Researcher: The target is a DUF7716 domain-containing protein from Comamonadaceae: MKNLIELKHAIKSIEKQNGWLYTKESEKLKENSEVFFYTADLNLAPDEEKTIRKKYAEEGFFPYLTKEDIEDIIENLTEQAENPSINDYIKAIIFFHENDAFIEI

The starting design is a 65-residue minibinder: SPEARAALRRRLREHARAAGIPPERMNIRDLNDELEAAGRPVDSFTDDEQRELAAEFVERYRARQ

Predicted starting complex, target first:
């Protein structure tokens, strides 16, 4: 069962999150975008687990970046900028997803 | 470094796809955490060594499935 939260809250609580961030593919990410984290339950048969991910895809949610990717993005931006805003972090997250690289400022 | 950790995760995702494993099924964090706990951070490995580590991790994952 997915637990939707706003992206800004996901970022602020990233240390408590696990797995993959799921986002809606059809929408540009912004601070109030509804997102959730999902970790595959490896005790399930692969087909059963795949059915769960297919359900999320039918709802328009796809894996975007891992919690670990987001932690590294936050660490990297914090080293580059004085007091980054939540929107600065979101830009860095989008940049990483699109370019497979850390943003440079 | 965040750069080295991200590079290893990218390699793991590439190997998983090549093996027919959806990357979203893997806990990619475990390899980085395993290396850090052993005192062997990913930055200390050559590019070839990192590729071999990623391939070995994916094979261990497949063996458990």
């Amino acid at each position: 069962m997915k637990n939707l939260i706003e992206l800004k809250h996901a970022i602020k609580s990233i240390e408590k999150q696990n797995g993959w961030l799921y986002t809606k593919e059809s929408e540009k990410l912004k601070e109030n975008s509804e997102v959730f984290f999902y970790t595959a339950d490896l005790n399930l048969a692969p087909d059963e687990e795949k059915t769960i991910r297919k359900k999320y895809a039918e709802e328009g949610f796809f894996p975007y970046l891992t919690k670990e990717d987001i932690e590294d993005i936050i660490e990297n931006l914090t080293e580059q900028a004085e007091n980054p805003s939540i929107n600065d972090y979101i830009k860095a997250i989008i940049f990483f997803h699109e370019n497979d690289a850390f943003i440079e400022i | 470094s965040p750069e080295a950790r991200a590079a290893l995760r990218r390699r793991l995702r590439e190997h998983a796809r090549a093996a027919g494993i959806p990357p979203e099924r893997m806990n990619i964090r475990d390899l980085n955490d395993e290396l850090e706990a052993a005192g062997r951070p990913v930055d200390s490995f050559t590019d070839d060594e990192q590729r071999e580590l990623a391939a070995e991790f994916v094979e261990r994952y497949r063996a458990r499935q």

Where does it sit?

Modeller: Its first helix lies against the target's acidic E68, D69, D72, E75 and D100 and aromatic F96 and F102. The following loop reaches the target's W20, E49 and R53. All structures and outcomes here are computed predictions, not assay results. Each candidate is compared with the parent sequence, the best so far, and only improvements carry forward.

Researcher: Are N27→P and Q50→M together predicted to strengthen or weaken binding?

Modeller: Predicted to strengthen it greatly, so both enter the parent sequence. In the binder's loop, N27 has no steady contact, whereas proline rests against the target's hydrophobic L42 and may stiffen the loop. Position 50, in helix 3, makes no lasting contact either way. Neither change can take sole credit.

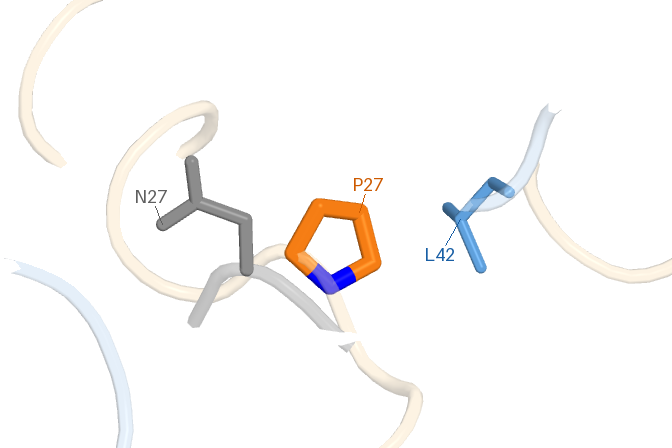
N27→P beside the target's L42, with the old side chain gray, the new orange and target residues blue. In every panel, a dashed line is a polar contact in that particular model; the text goes by what most predictions agree on, which may be fewer bonds.

Researcher: Is this binder improved by R5→H with R29→H?

Modeller: It appears not; predicted binding worsens sharply. In helix 1, R5 forms salt bridges with the target's D72 and E75, while R29 in helix 2 hydrogen-bonds to the target's N18. Histidine is shorter and mostly neutral, so it may sustain neither role, but no reliable pose emerges to check.

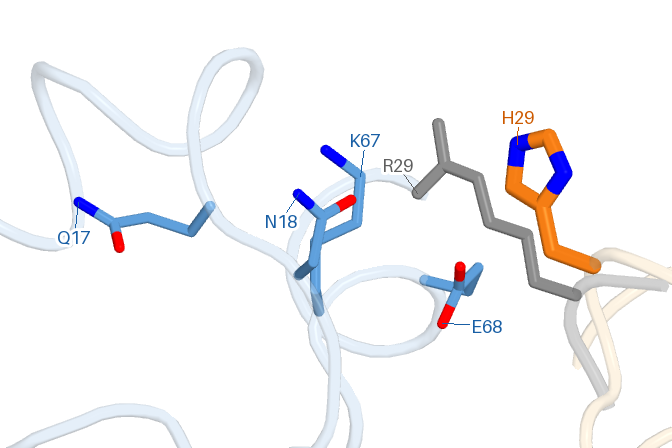
R29→H overlaid on the parent's pose, near the target's Q17, N18, K67 and E68.

Researcher: Should I prioritize P27→E when choosing which binders to make?

Modeller: No, predicted binding falls. Glutamate gives up the target's L42 and only grazes its T39. The binder's R13 gains a hydrogen bond to the target's T66, but the binder's R25 stops packing against the target's R53. A charged side chain probably suits this hydrophobic spot poorly.

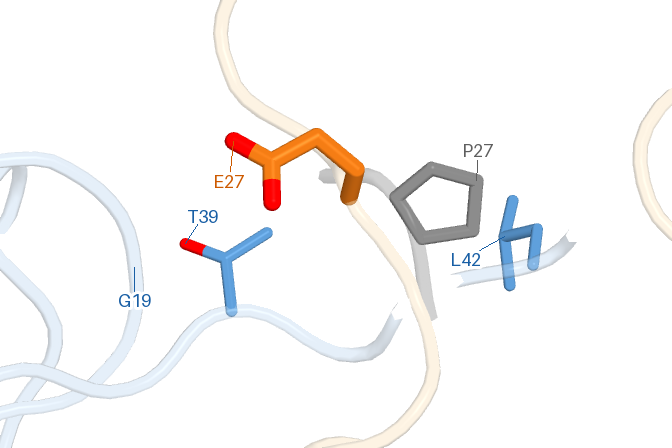
P27→E with the target's G19, T39 and L42.

Researcher: How do P23→T and R25→M change affinity?

Modeller: They probably lower it greatly. Threonine keeps this loop's packing on the target's W20 and adds a backbone hydrogen bond to it. Methionine touches the target's A40 and E49 but loses arginine's salt bridge to E49. That loss may matter, as may removing a rigid proline.

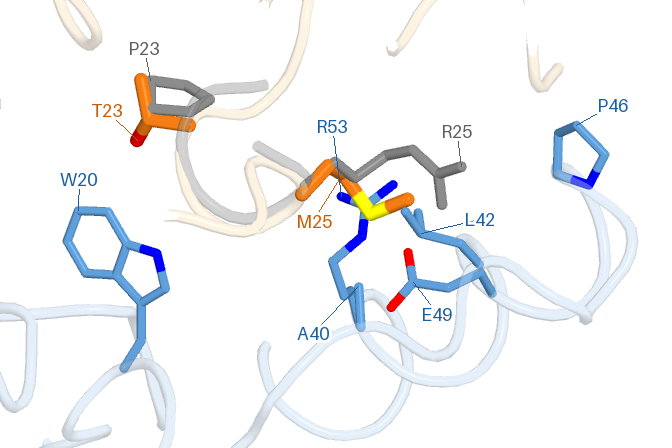
P23→T and R25→M with the target's W20, A40, E49 and R53.

Researcher: Is E24→D predicted to strengthen or weaken binding?

Modeller: Predicted to weaken it severely. The loop's E24 nestles against the target's W20, R53 and P63 and pairs with R53's charge. Aspartate keeps the charge but is a carbon shorter, so reach may matter, though its placement is uncertain.

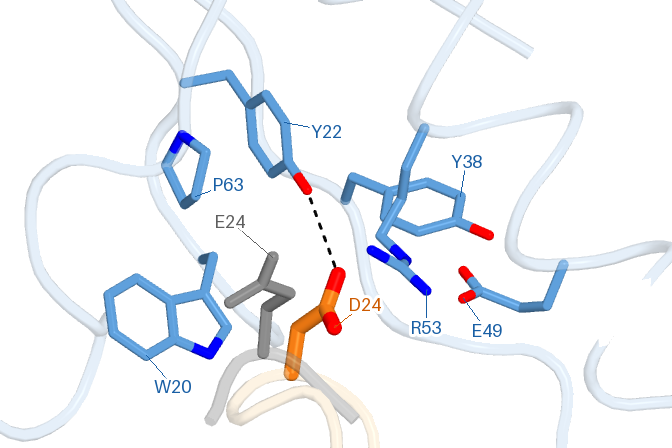
E24→D with the target's W20, R53 and P63.

Researcher: Is the binder improved by R5→Q?

Modeller: It appears not; predicted binding is much worse, with no dependable pose. Glutamine can hydrogen-bond but lacks the positive charge that pairs with the target's D72 and E75, a likely cause.

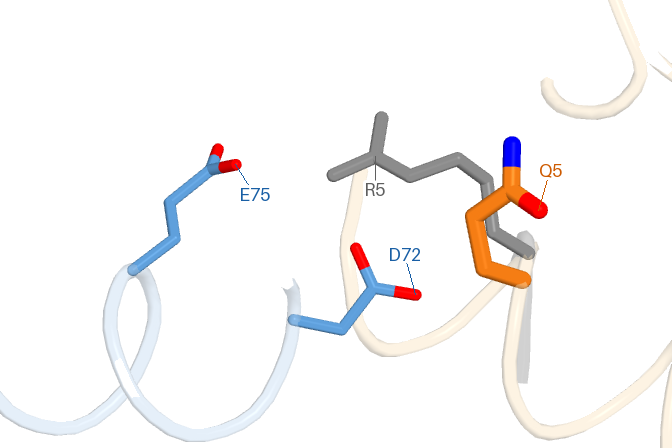
R5→Q overlaid on the parent's pose, beside the target's D72 and E75.

Researcher: Should I prioritize N32→L?

Modeller: No, predicted binding falls steeply. N32, in helix 2, has no steady hold on the target, and the leucine variant cannot be placed confidently, so contacts do not explain the drop.

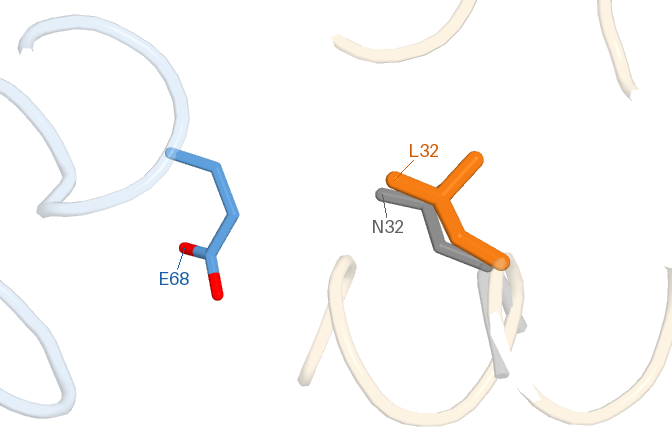
N32→L overlaid on the parent's pose, near the target's E68.

Researcher: How do R25→E and N32→R change affinity?

Modeller: They probably lower it substantially. Glutamate trades a salt bridge with the target's E49 for one with its R53, and the new arginine pairs with the target's E68. Those favorable-looking contacts leave the result unexplained; losing the E49 pairing or N32 itself may outweigh them.

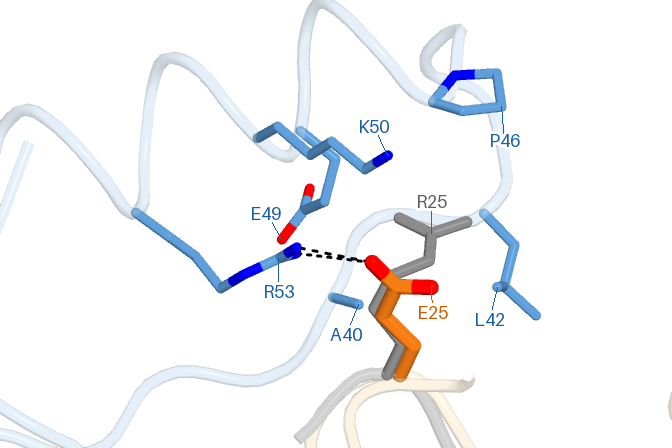
R25→E with the target's E49, K50 and R53.

Researcher: Are E24→D and R25→K predicted to strengthen or weaken binding?

Modeller: Predicted to weaken it greatly. Both keep the charges that face the target's R53 and E49, yet no trustworthy pose results. E24→D alone already fares badly, so this says little about lysine.

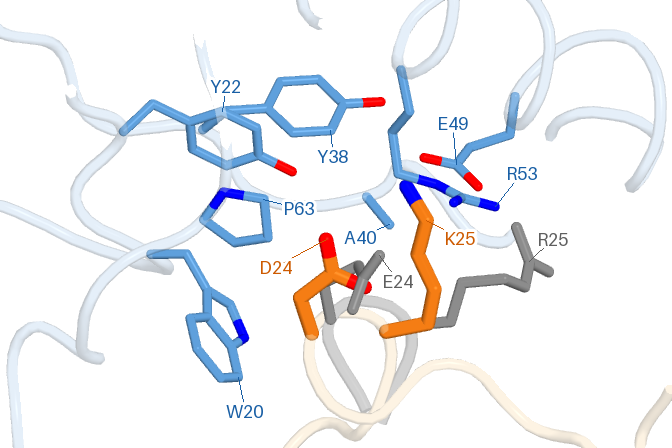
E24→D and R25→K overlaid on the parent's pose, near the target's W20, E49 and R53.

Researcher: Is the binder improved by R5→D?

Modeller: It appears not; predicted binding worsens markedly. The pose is uncertain, but aspartate would put negative charge where arginine pairs with the target's D72 and E75, presumably replacing attraction with repulsion.

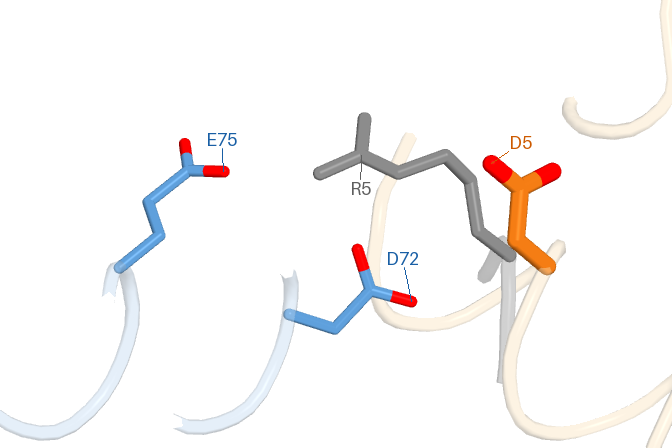
R5→D with the target's D72 and E75.

Researcher: Should I prioritize R10→Q?

Modeller: No, predicted binding drops sharply. R10, in helix 1, lies against the target's D100 and forms a salt bridge with it. Neutral glutamine cannot supply that pairing, which may be why the candidate finds no convincing pose.

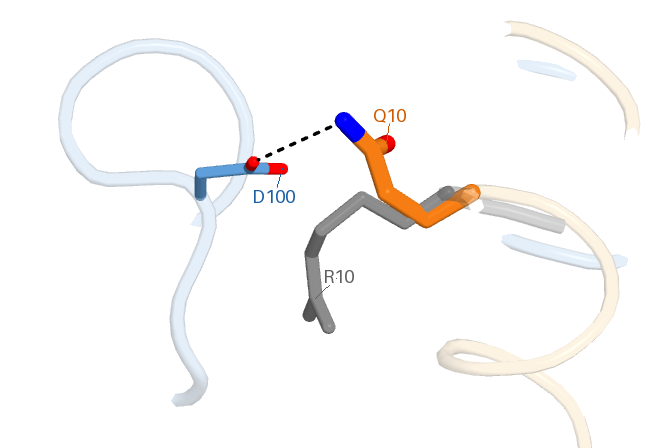
R10→Q with the target's D100.

Researcher: How does P27→M change affinity?

Modeller: It probably lowers it greatly. Methionine meets the target's T39 instead of L42, and the binder's R25 again loses its packing on the target's R53. Since both charged and hydrophobic replacements do worse, proline's shape and rigidity may be what counts.

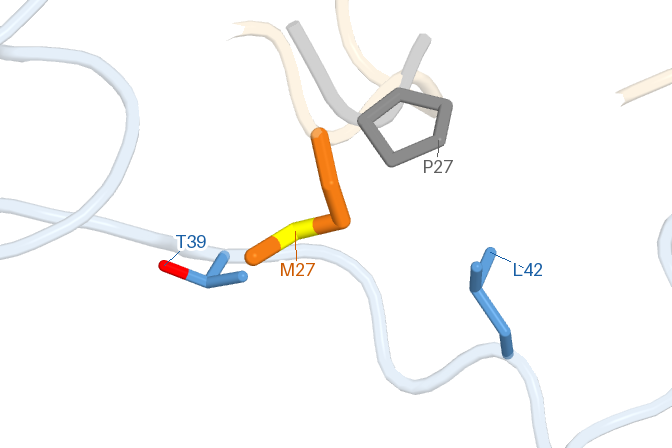
P27→M with the target's T39 and L42.

Researcher: Is L53→V predicted to strengthen or weaken binding?

Modeller: Predicted to strengthen it, and it joins the parent sequence. This helix 3 position has no steady target contact with either residue, so contacts offer no explanation. The smaller side chain might adjust the binder's internal packing.

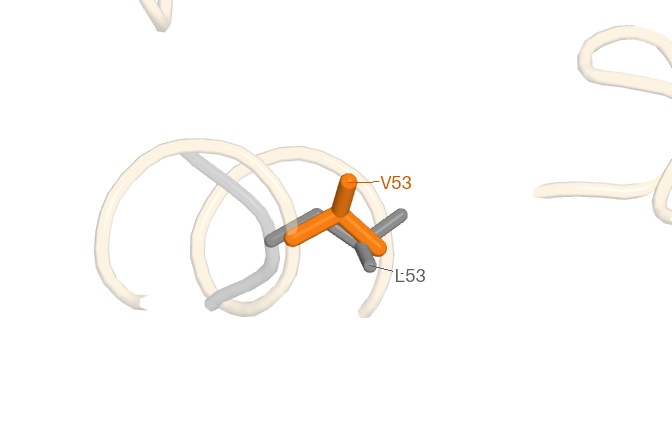
L53→V, with no target residue close enough to draw.

Researcher: Is this new parent sequence improved by R5→Q?

Modeller: It appears not; predicted binding is again far worse, without a reliable pose. Arginine's salt bridges to the target's D72 and E75 seem just as necessary here.

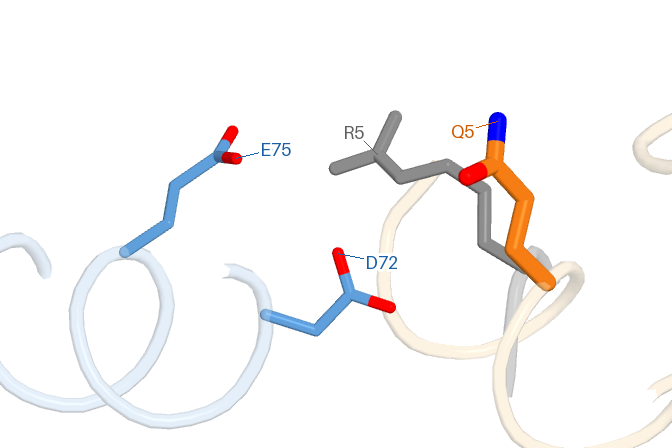
R5→Q beside the target's D72 and E75.

Researcher: Should I prioritize L12→V?

Modeller: Yes, predicted binding rises, and the change carries forward. Although it sits in helix 1, neither leucine nor valine steadily touches the target, so the effect is presumably indirect.

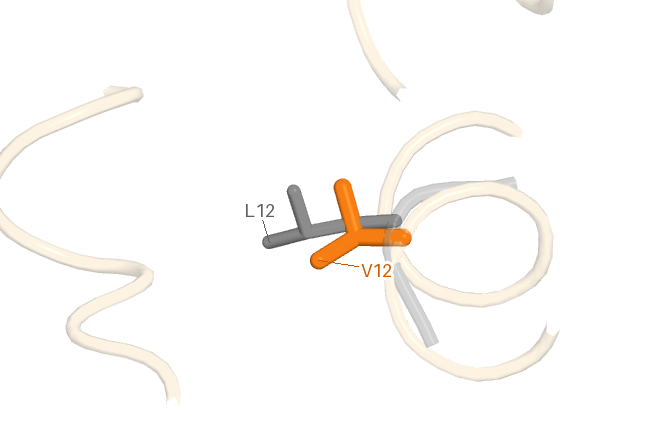
L12→V, with no target residue near enough to show.

Researcher: How does P22→E change affinity?

Modeller: It probably leaves it about unchanged, so the parent sequence stays. The loop's P22 leans on the target's R53, whereas glutamate forms salt bridges with its K50 and R53. The binder's R25 also gains contact with the target's L42. However, the binder's E24 lets go of the target's W20 and R53, so gains and losses may cancel.

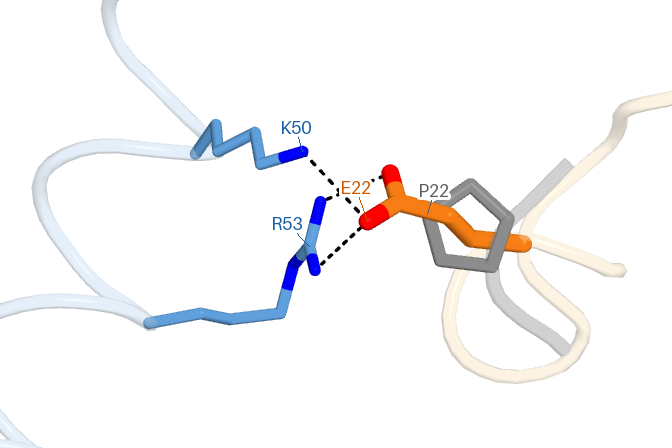
P22→E with the target's K50 and R53.

Researcher: Which design is best overall?

Modeller: The one carrying L12→V, N27→P, Q50→M and L53→V. It is predicted to bind far better than the start, with a confidently modelled interface: SPEARAALRRRVREHARAAGIPPERMPIRDLNDELEAAGRPVDSFTDDEMREVAAEFVERYRARQ

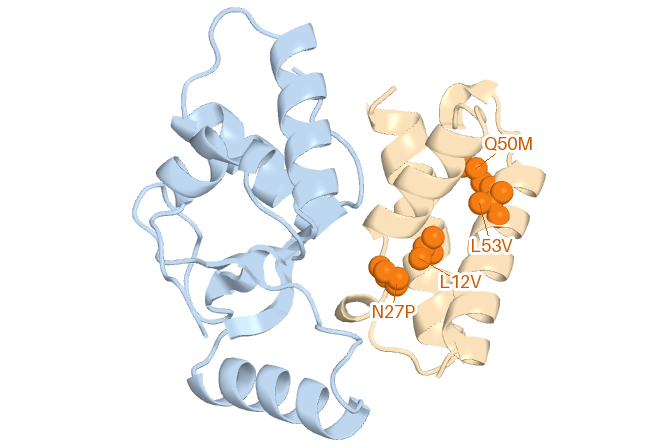
The final complex, with the target pale blue, the binder pale orange and changed side chains as orange spheres.

Researcher: What does this target want from a binder?

Modeller: The predictions favor arginines along helix 1: R5 for the target's D72 and E75, and R10 for its D100. The binder's R9 and R13 also pair with target acids, and its P2, E3 and A6 cover the target's F102, though none of these is varied.

In the loop, they favor the full-length glutamate at 24 for the target's W20 and R53, and proline at 27 against its L42. R25, facing the target's E49, looks worth keeping, but is only changed alongside other residues. Away from the interface, valine is favored at 12 and 53.

They argue against removing the charge at 5 or 10, shortening E24, or replacing P27 or N32. Added salt bridges are no guarantee of better predicted binding, especially when they displace existing ones.